Nanobody design against a thioesterase domain-containing protein

Target, a thioesterase domain-containing protein or one domain of it: MNAEYPHWQTVPLRWKDNDVYGHVNNVVHYSVMDTVINTWLIERGRLDIETGEVIGLCVESQCKYHASVSFPGELEVGLRVGHLGRSSVRYEVGMYSKETVIAEGHFVHVFVDRESRRPVPVEGLLRSALEELRTGLG

Starting nanobody: QVQLVESGGGLVRPGGSLRLSCAASGSIFEDLYLGWYRQAPGKQRELVARIAPSGWTQYADSVKGRFTISRDNAKNAVYLQMNSLKPEDTAVYYCNAIEIGDDVYFYWGQGTQVTVSS

Folding the sequences together gives this model.
């Protein structure tokens, strides 16, 4: 049964995403998932990655590979939040091609002060954006 | 509260090896995100290696292929195996733990000196 995701992003495959064996390699899967997460944080959460005082520190990422995919084509990437703490987030990500699950993964971020690198609370628009990604109508 | 105690530092010649150990107490060890940082004189503290509860690891580019982080949940310990040591690896090495729940807490050891010189 496919997991339900509150947010979906279509990501086109690129010619250079294929490795020498004609398939998208693991580095590309991580890159795509990471891109979808950060796109949401920047665009919906208004995270200022250049000058803001809050940054997201990735302390874990895992990816489970289910099927091969190759250029040409598109990926459908689903994003949800499985856990939202005061200063931490666990993202759950699904990657699909033509209804087939290609990969599933999770990322754990700790939000910290840019200078001190100490944990800071997730607040404001960033928190609201992350709450939108939790499962259910919460 | 998590307490961290490092050991295994010392003086070693270039090309040599050392194994750092860090014993942790005061929390559920298998849930901790563990790491090693280092700080050379006059430089900022930098990440060397990190290991998640899942076993996922991250390495600084400067140590990839030479250093290996590992954890032993039965002994409540995290290790840094350092091979092919270079003078540039000279620093105080700090054990780090991150406890993630509703709140996030960072813990640091006192550090252990590693010196790589002829």
């Amino acid at each position: 049964m496919n997991a339900e995701y509150p947010h979906w992003q279509t990501v086109p495959l690129r010619w250079k995403d294929n490795d020498v064996y004609g398939h998208v390699n693991n580095v590309v899967h991580y890159s795509v998932m990471d891109t979808v997460i950060n796109t949401w944080l920047i665009e919906r959460g208004r995270l200022d990655i250049e000058t803001g005082e809050v940054i997201g520190l990735c302390v874990e990422s895992q990816c489970k590979y289910h099927a091969s995919v190759s250029f040409p084509g598109e990926l459908e990437v689903g994003l949800r939040v499985g856990h939202l703490g005061r200063s931490s987030v666990r993202y759950e990500v699904g990657m699909y091609s033509k209804e087939t699950v290609i990969a599933e993964g999770h990322f754990v971020h700790v939000f910290v002060d840019r200078e001190s690198r100490r944990p800071v609370p997730v607040e404001g628009l960033l928190r609201s954006a992350l709450e939108e990604l939790r499962t259910g109508l919460g | 509260q998590v307490q961290l105690v490092e050991s295994g530092g010392g003086l070693v010649r270039p090309g040599g090896s050392l194994r750092l150990s860090c014993a942790a107490s005061g929390s559920i060890f298998e849930d901790l995100y563990l790491g090693w940082y280092r700080q050379a004189p006059g430089k900022q503290r930098e990440l060397v290696a990190r290991i998640a509860p899942s076993g996922w690891t991250q390495y600084a580019d400067s140590v990839k292929g030479r250093f290996t982080i590992s954890r032993d949940n039965a002994k409540n310990a995290v290790y840094l195996q350092m091979n092919s040591l270079k003078p540039e690896d000279t620093a105080v090495y700090y054990c780090n733990a991150i406890e993630i729940g509703d709140d996030v807490y960072f813990y640091w050891g006192q550090g252990t000196q590693v010196t790589v010189s002829s």

The site combines target strand residues, notably L57 to Q62, H83, S88 and V110, with loops carrying R86, S87, R117 and P119. The nanobody's CDR1 and CDR2 sit around target V59 and E60, while CDR3 reaches target R86, V110 and P119. Numbering is sequential along each chain and follows no antibody scheme. Residues belong to the nanobody unless marked as the target's.

However plausible they look, these structures and binding effects are computed, not measured. Each design is made from, and compared with, the best one so far, called the reference.

The first design is A52→F + I100→V. A52 in CDR2 rests against target E60, and I100 in CDR3 against target V110. The predicted effect is strongly negative. The nanobody can no longer be placed reliably on the target. A phenyl ring may not fit where a methyl group sat, or valine may be too short to reach its partner.

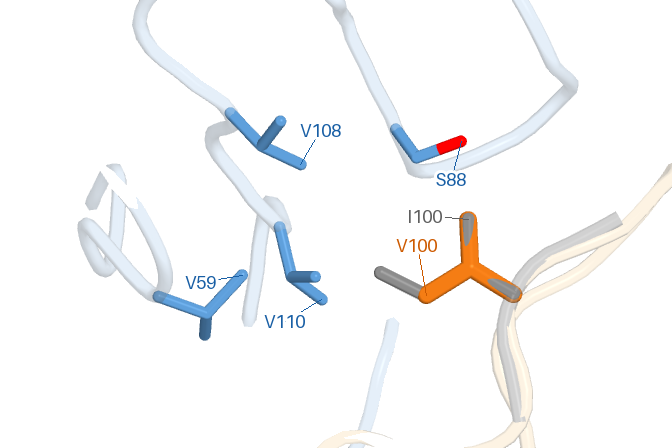
I100→V laid onto the reference pose near target V59, V108 and V110, with the old side chain gray, the new one orange and target residues blue. Dashes in these pictures mark polar contacts in a single prediction; the description keeps to bonds found in a majority of the models.

R50→L + S54→H changes CDR2, where R50 hydrogen-bonds to the backbone of target C58 and lies against target V59, and S54 hydrogen-bonds to target E60 and Q62. The predicted effect is about neutral, and the reference stays. L50 keeps the contact with target V59, H54 only grazes the serine's partners, and F106 picks up target V112. The lost hydrogen bonds seem either dispensable or offset by the new packing.

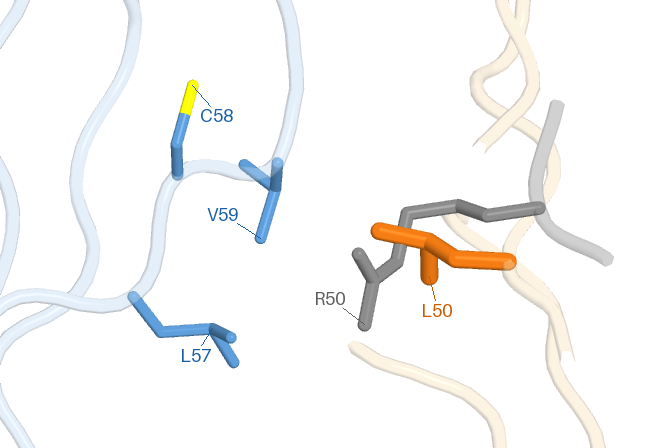
R50→L beside target L57, C58 and V59.

In G101→L + F106→Y, both mutations fall in CDR3. G101 brushes target H83 and S88, and F106 covers target V110 and P119. This design underperforms badly in silico, with no dependable binding geometry. Leucine could crowd the loop or restrict a backbone that relies on glycine's freedom, while tyrosine brings a hydroxyl to a largely nonpolar patch.

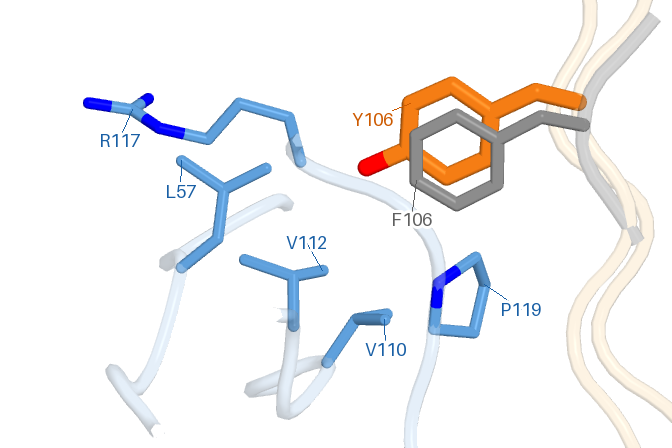
F106→Y among target V110, V112, R117 and P119.

S54→R + V104→G replaces the serine bonded to target E60 and Q62 and a CDR3 valine nestled among target S87, V110 and P119. The predicted effect is negative and large, and the complex becomes too uncertain to read contacts from. Glycine has no side chain to fill the valine's place and may loosen the loop. Arginine, despite complementing the charge of target E60, may be too long here.

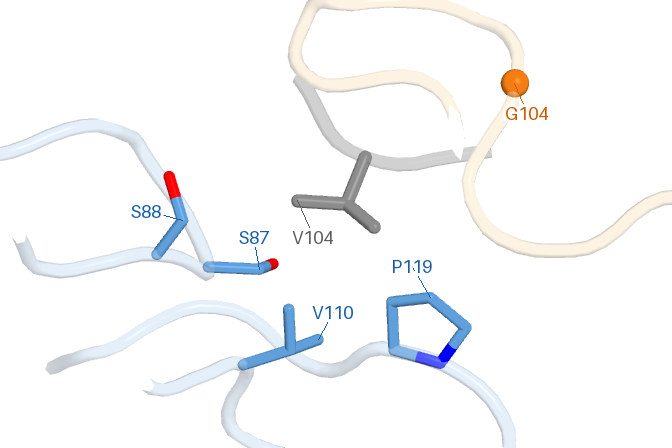
V104→G laid onto the reference pose, with target S87, S88, V110 and P119.

Next comes I98→A + F106→P in CDR3. I98 has only slight contact with target V59, whereas F106 sits on target V110 and P119. In silico, the pair underperforms by a wide margin. No trustworthy pose emerges. Proline constrains the backbone and removes an amide hydrogen, and alanine removes bulk that may support the loop, so either could distort CDR3.

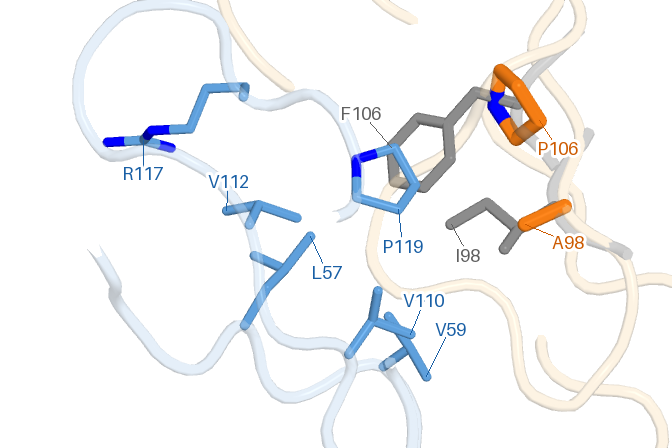
I98→A + F106→P laid onto the reference pose near target V59, V110 and P119.

Y33→I + D103→E involves both parts of the site. Y33 in CDR1 lies across target V59 and E60 and hydrogen-bonds to the latter, while D103 in CDR3 forms a salt bridge with target R86. The predicted effect is negative. E103 preserves the bridge and I33 still meets target V59, but target E60 loses its hydrogen bonds to positions 33 and 54. That makes the missing tyrosine the likelier cause, although it is not tested alone.

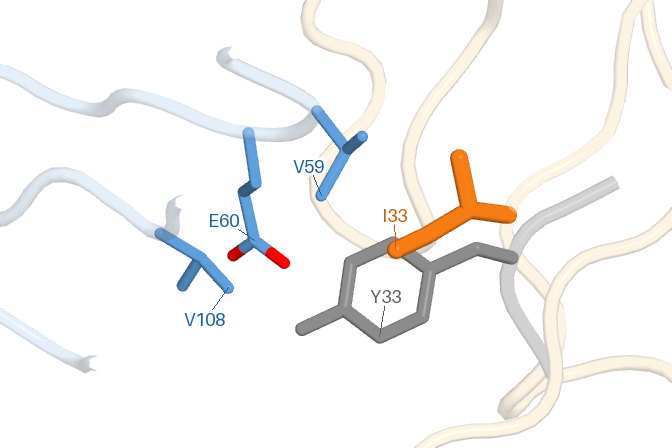
Y33→I next to target V59, E60 and V108.

D31→N + Y105→H alters a CDR1 residue and a CDR3 residue, neither in lasting contact with the target. The design underperforms in silico. The new side chains make no lasting contact either, so the interface does not explain the result.

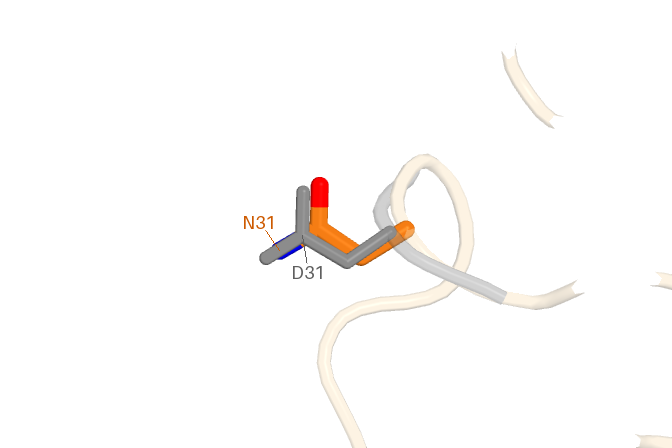
D31→N, with no target residue near enough to draw.

In D102→K + F106→W, the original CDR3 aspartate shares a backbone-to-backbone hydrogen bond with target R86, and the phenylalanine rests on target V110 and P119. Here the predicted effect is strongly negative, and the nanobody's placement is uncertain. Lysine puts a positive charge near the target's arginine, and tryptophan may be too large for the patch. Either could be responsible.

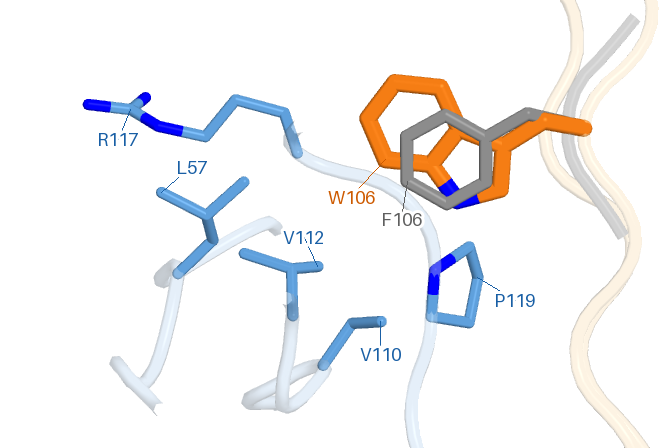
F106→W with target L57, V110, V112, R117 and P119.

I98→L + F106→M exchanges the isoleucine that skims target V59 and the ring over target V110 and P119. This design outperforms the starting nanobody in silico and becomes the reference. L98 still only skims its neighbor, while M106 lies against target R117 and P119. The G101 backbone gains a hydrogen bond to target S88, and R50 loses its bond to target C58. A flexible methionine may let CDR3 settle more comfortably, though leucine could contribute.

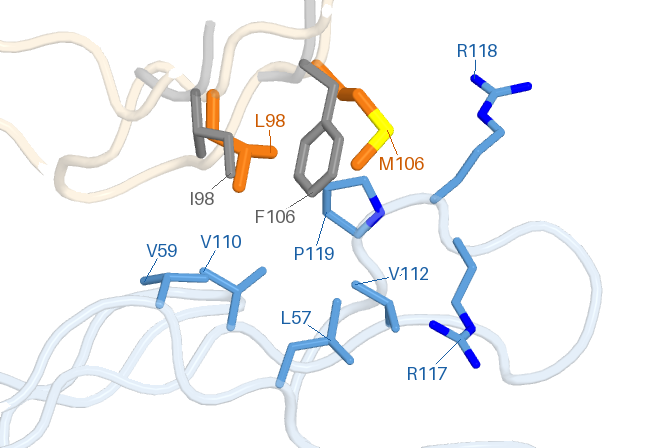
I98→L + F106→M near target V59, V110, R117 and P119.

I28→D + S54→N pairs a CDR1 position that has no stable target contact with the CDR2 serine, which now hydrogen-bonds to target E60. The predicted effect is positive, and both mutations join the reference. N54 fits against target E60 without that hydrogen bond, and W56 extends its packing to target C58. CDR2 may sit more snugly along the strand, but an indirect effect of D28 cannot be excluded.

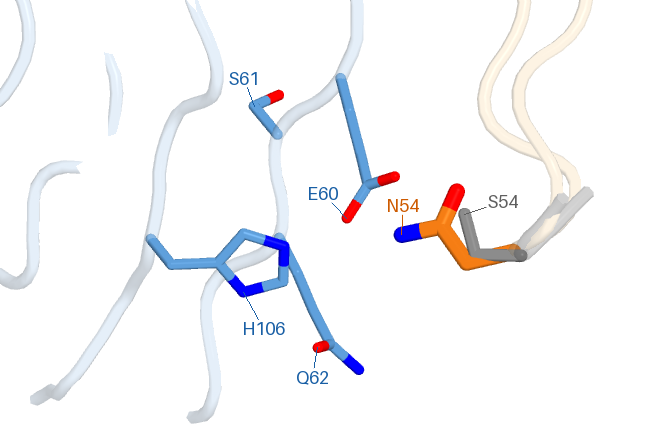
S54→N beside target E60, S61, Q62 and H106.

Y33→S + V104→A shortens the tyrosine on target V59 and E60 and the valine among target S87, V110 and P119. The result underperforms the reference in silico. S33 hardly reaches target V59 and has no bond to target E60, and A104 retains only target P119. L98 now presses on target V59 and V110, apparently without making up for the surface that the larger side chains covered.

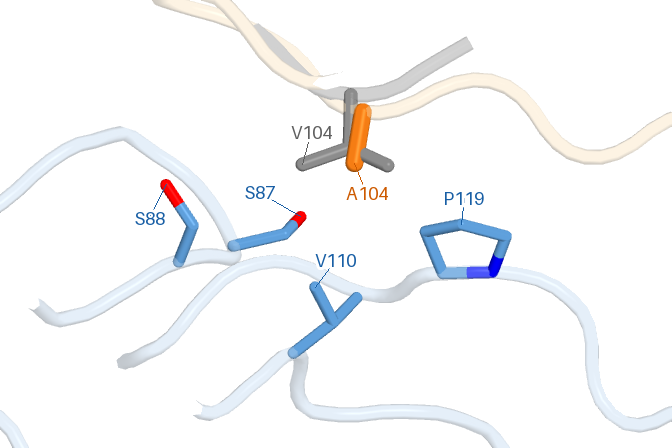
V104→A among target S87, S88, V110 and P119.

W56→Y + I100→W changes the CDR2 tryptophan that spans target C58 to S61, hydrogen-bonding to that serine, and the isoleucine on target V110. The predicted effect is sharply negative. No reliable arrangement of the two proteins is found. Tyrosine may fail to reproduce the indole's broad face and hydrogen-bond geometry, and tryptophan may overfill position 100.

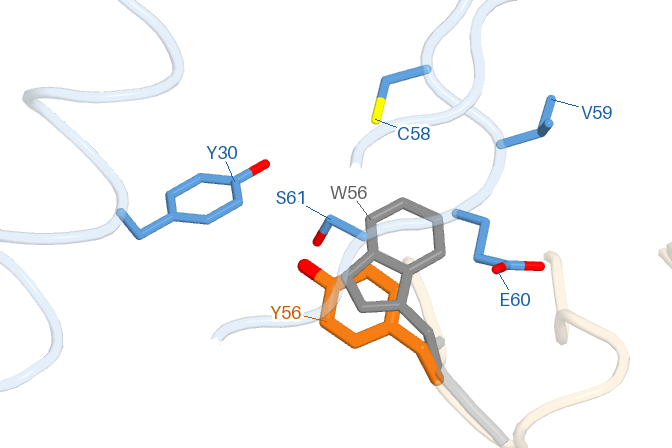
W56→Y laid onto the reference pose along target C58, V59, E60 and S61.

D102→G + D103→K replaces neighboring acids in CDR3. In the current reference, D102 hydrogen-bonds to target H83 and, through its backbone, to target R86, with which D103 forms a salt bridge. The design underperforms heavily in silico. G102 keeps the backbone bond but not the bond to target H83, K103 sets a positive charge beside target R86, and G101 loses its bond to target S88. Turning attraction into repulsion probably adds to the cost of the lost hydrogen bonds.

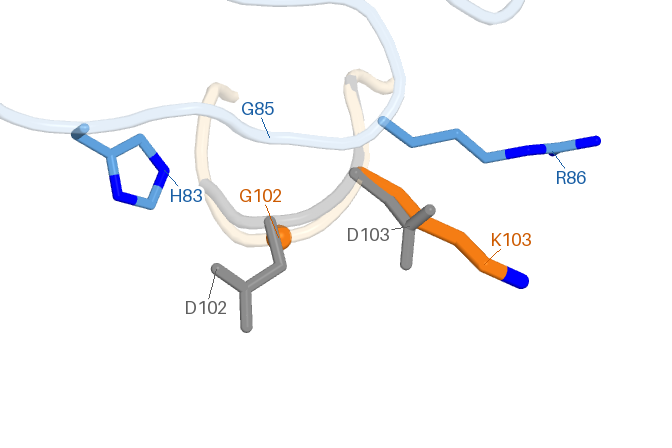
D102→G + D103→K facing target H83, G85 and R86.

N54→S + M106→F restores two starting residues. In the reference, N54 leans on target E60 and M106 on target P119. A large negative effect is predicted. S54 regains its hydrogen bond to target E60, and F106 still meets target P119. W56 gives up target C58 but bonds to the backbone of target S61, and L98 gains packing on target V59. Added hydrogen bonds evidently do not guarantee a better prediction, and the contacts offer no clear cause.

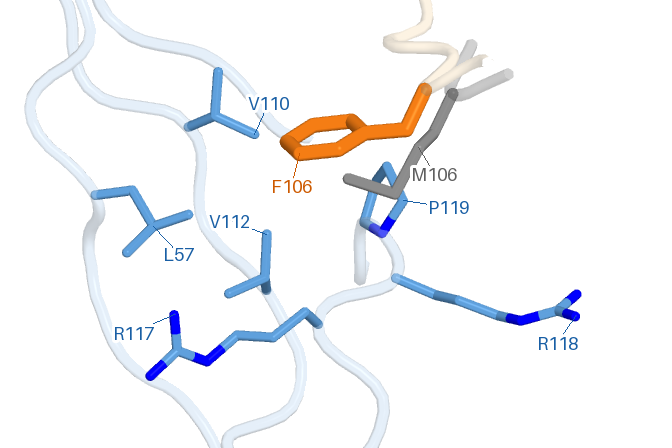
M106→F near target L57, V110, R117 and P119.

Q58→M + M106→F combines the same exchange over target P119 with a mutation of the CDR2 glutamine that lightly touches target C58. It too underperforms greatly in silico. M58 and F106 make essentially the same contacts as their predecessors, which leaves the loss unexplained. Two large losses sharing M106→F suggest that methionine suits this position better, although each includes another mutation.

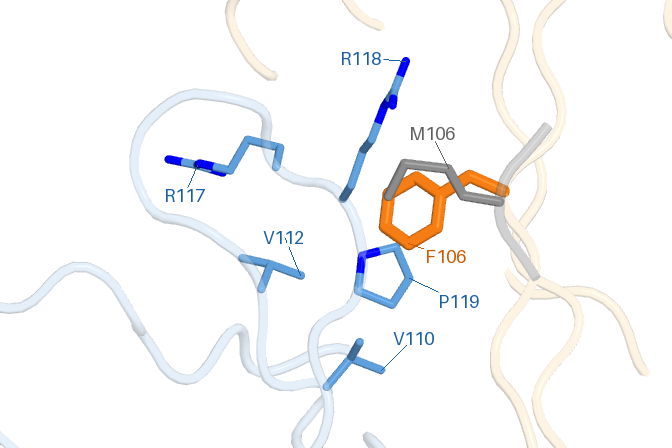
M106→F with target V110, V112, R117, R118 and P119.

I100→V + D102→L trims the isoleucine on target V110 and replaces the aspartate bonded to target H83 and R86. The predicted effect is negative. V100 only grazes target S88 and V110, and L102 keeps the backbone bond to target R86 while losing the bond to target H83. Valine seems a little too short, and leucine's side chain cannot hydrogen-bond to histidine.

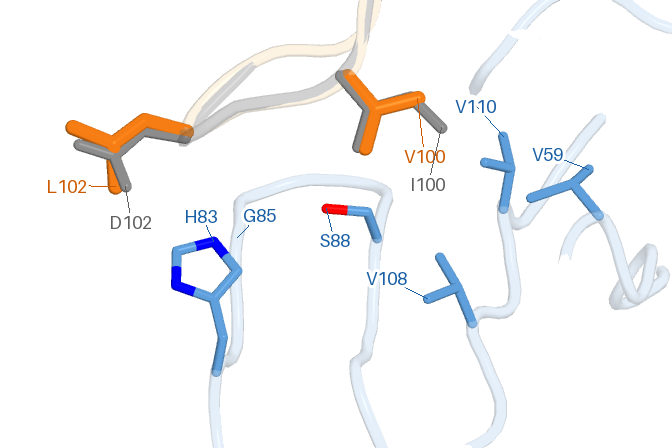
I100→V + D102→L near target H83, G85, S88 and V110.

The best design overall carries I28→D + S54→N + I98→L + F106→M. It far outperforms the starting nanobody in silico, and its interface is predicted with confidence.

Final nanobody: QVQLVESGGGLVRPGGSLRLSCAASGSDFEDLYLGWYRQAPGKQRELVARIAPNGWTQYADSVKGRFTISRDNAKNAVYLQMNSLKPEDTAVYYCNALEIGDDVYMYWGQGTQVTVSS

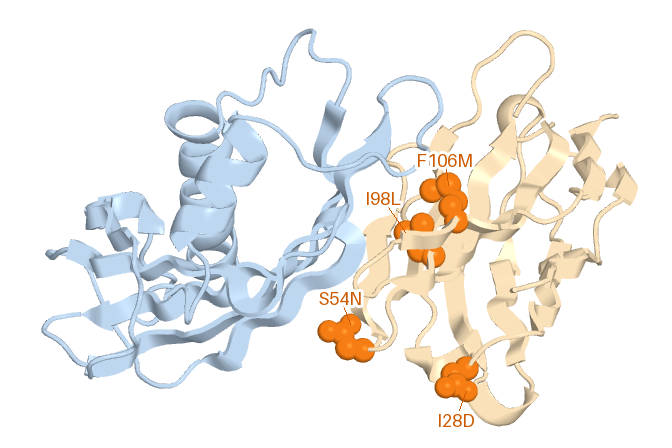
The whole final complex, with the target pale blue, the nanobody pale orange and the side chains that differ from the start as orange spheres.

Because mutations come in pairs, the preferences of single positions are inferences. Along target C58 to S61, the predictions favor aromatic side chains that both pack and hydrogen-bond: Y33, bonded to target E60, and W56, bonded to target S61. Beside target E60 they favor a small A52 and a compact, polar N54. Position 50 looks more tolerant, since arginine and leucine both reach target V59.

In CDR3, the predictions favor medium-sized nonpolar side chains over target V110 and P119, supplied by I100, V104 and a flexible M106, with L98 at the edge of the interface. Around target H83, R86 and S88, they favor glycine at 101, whose backbone bonds to the serine, followed by acids at 102 and 103. They weigh against positive charge near target R86, shrinking residues 33, 56, 100 or 104, adding bulk at 52, 100 or 101, and placing proline or an aromatic ring at 106.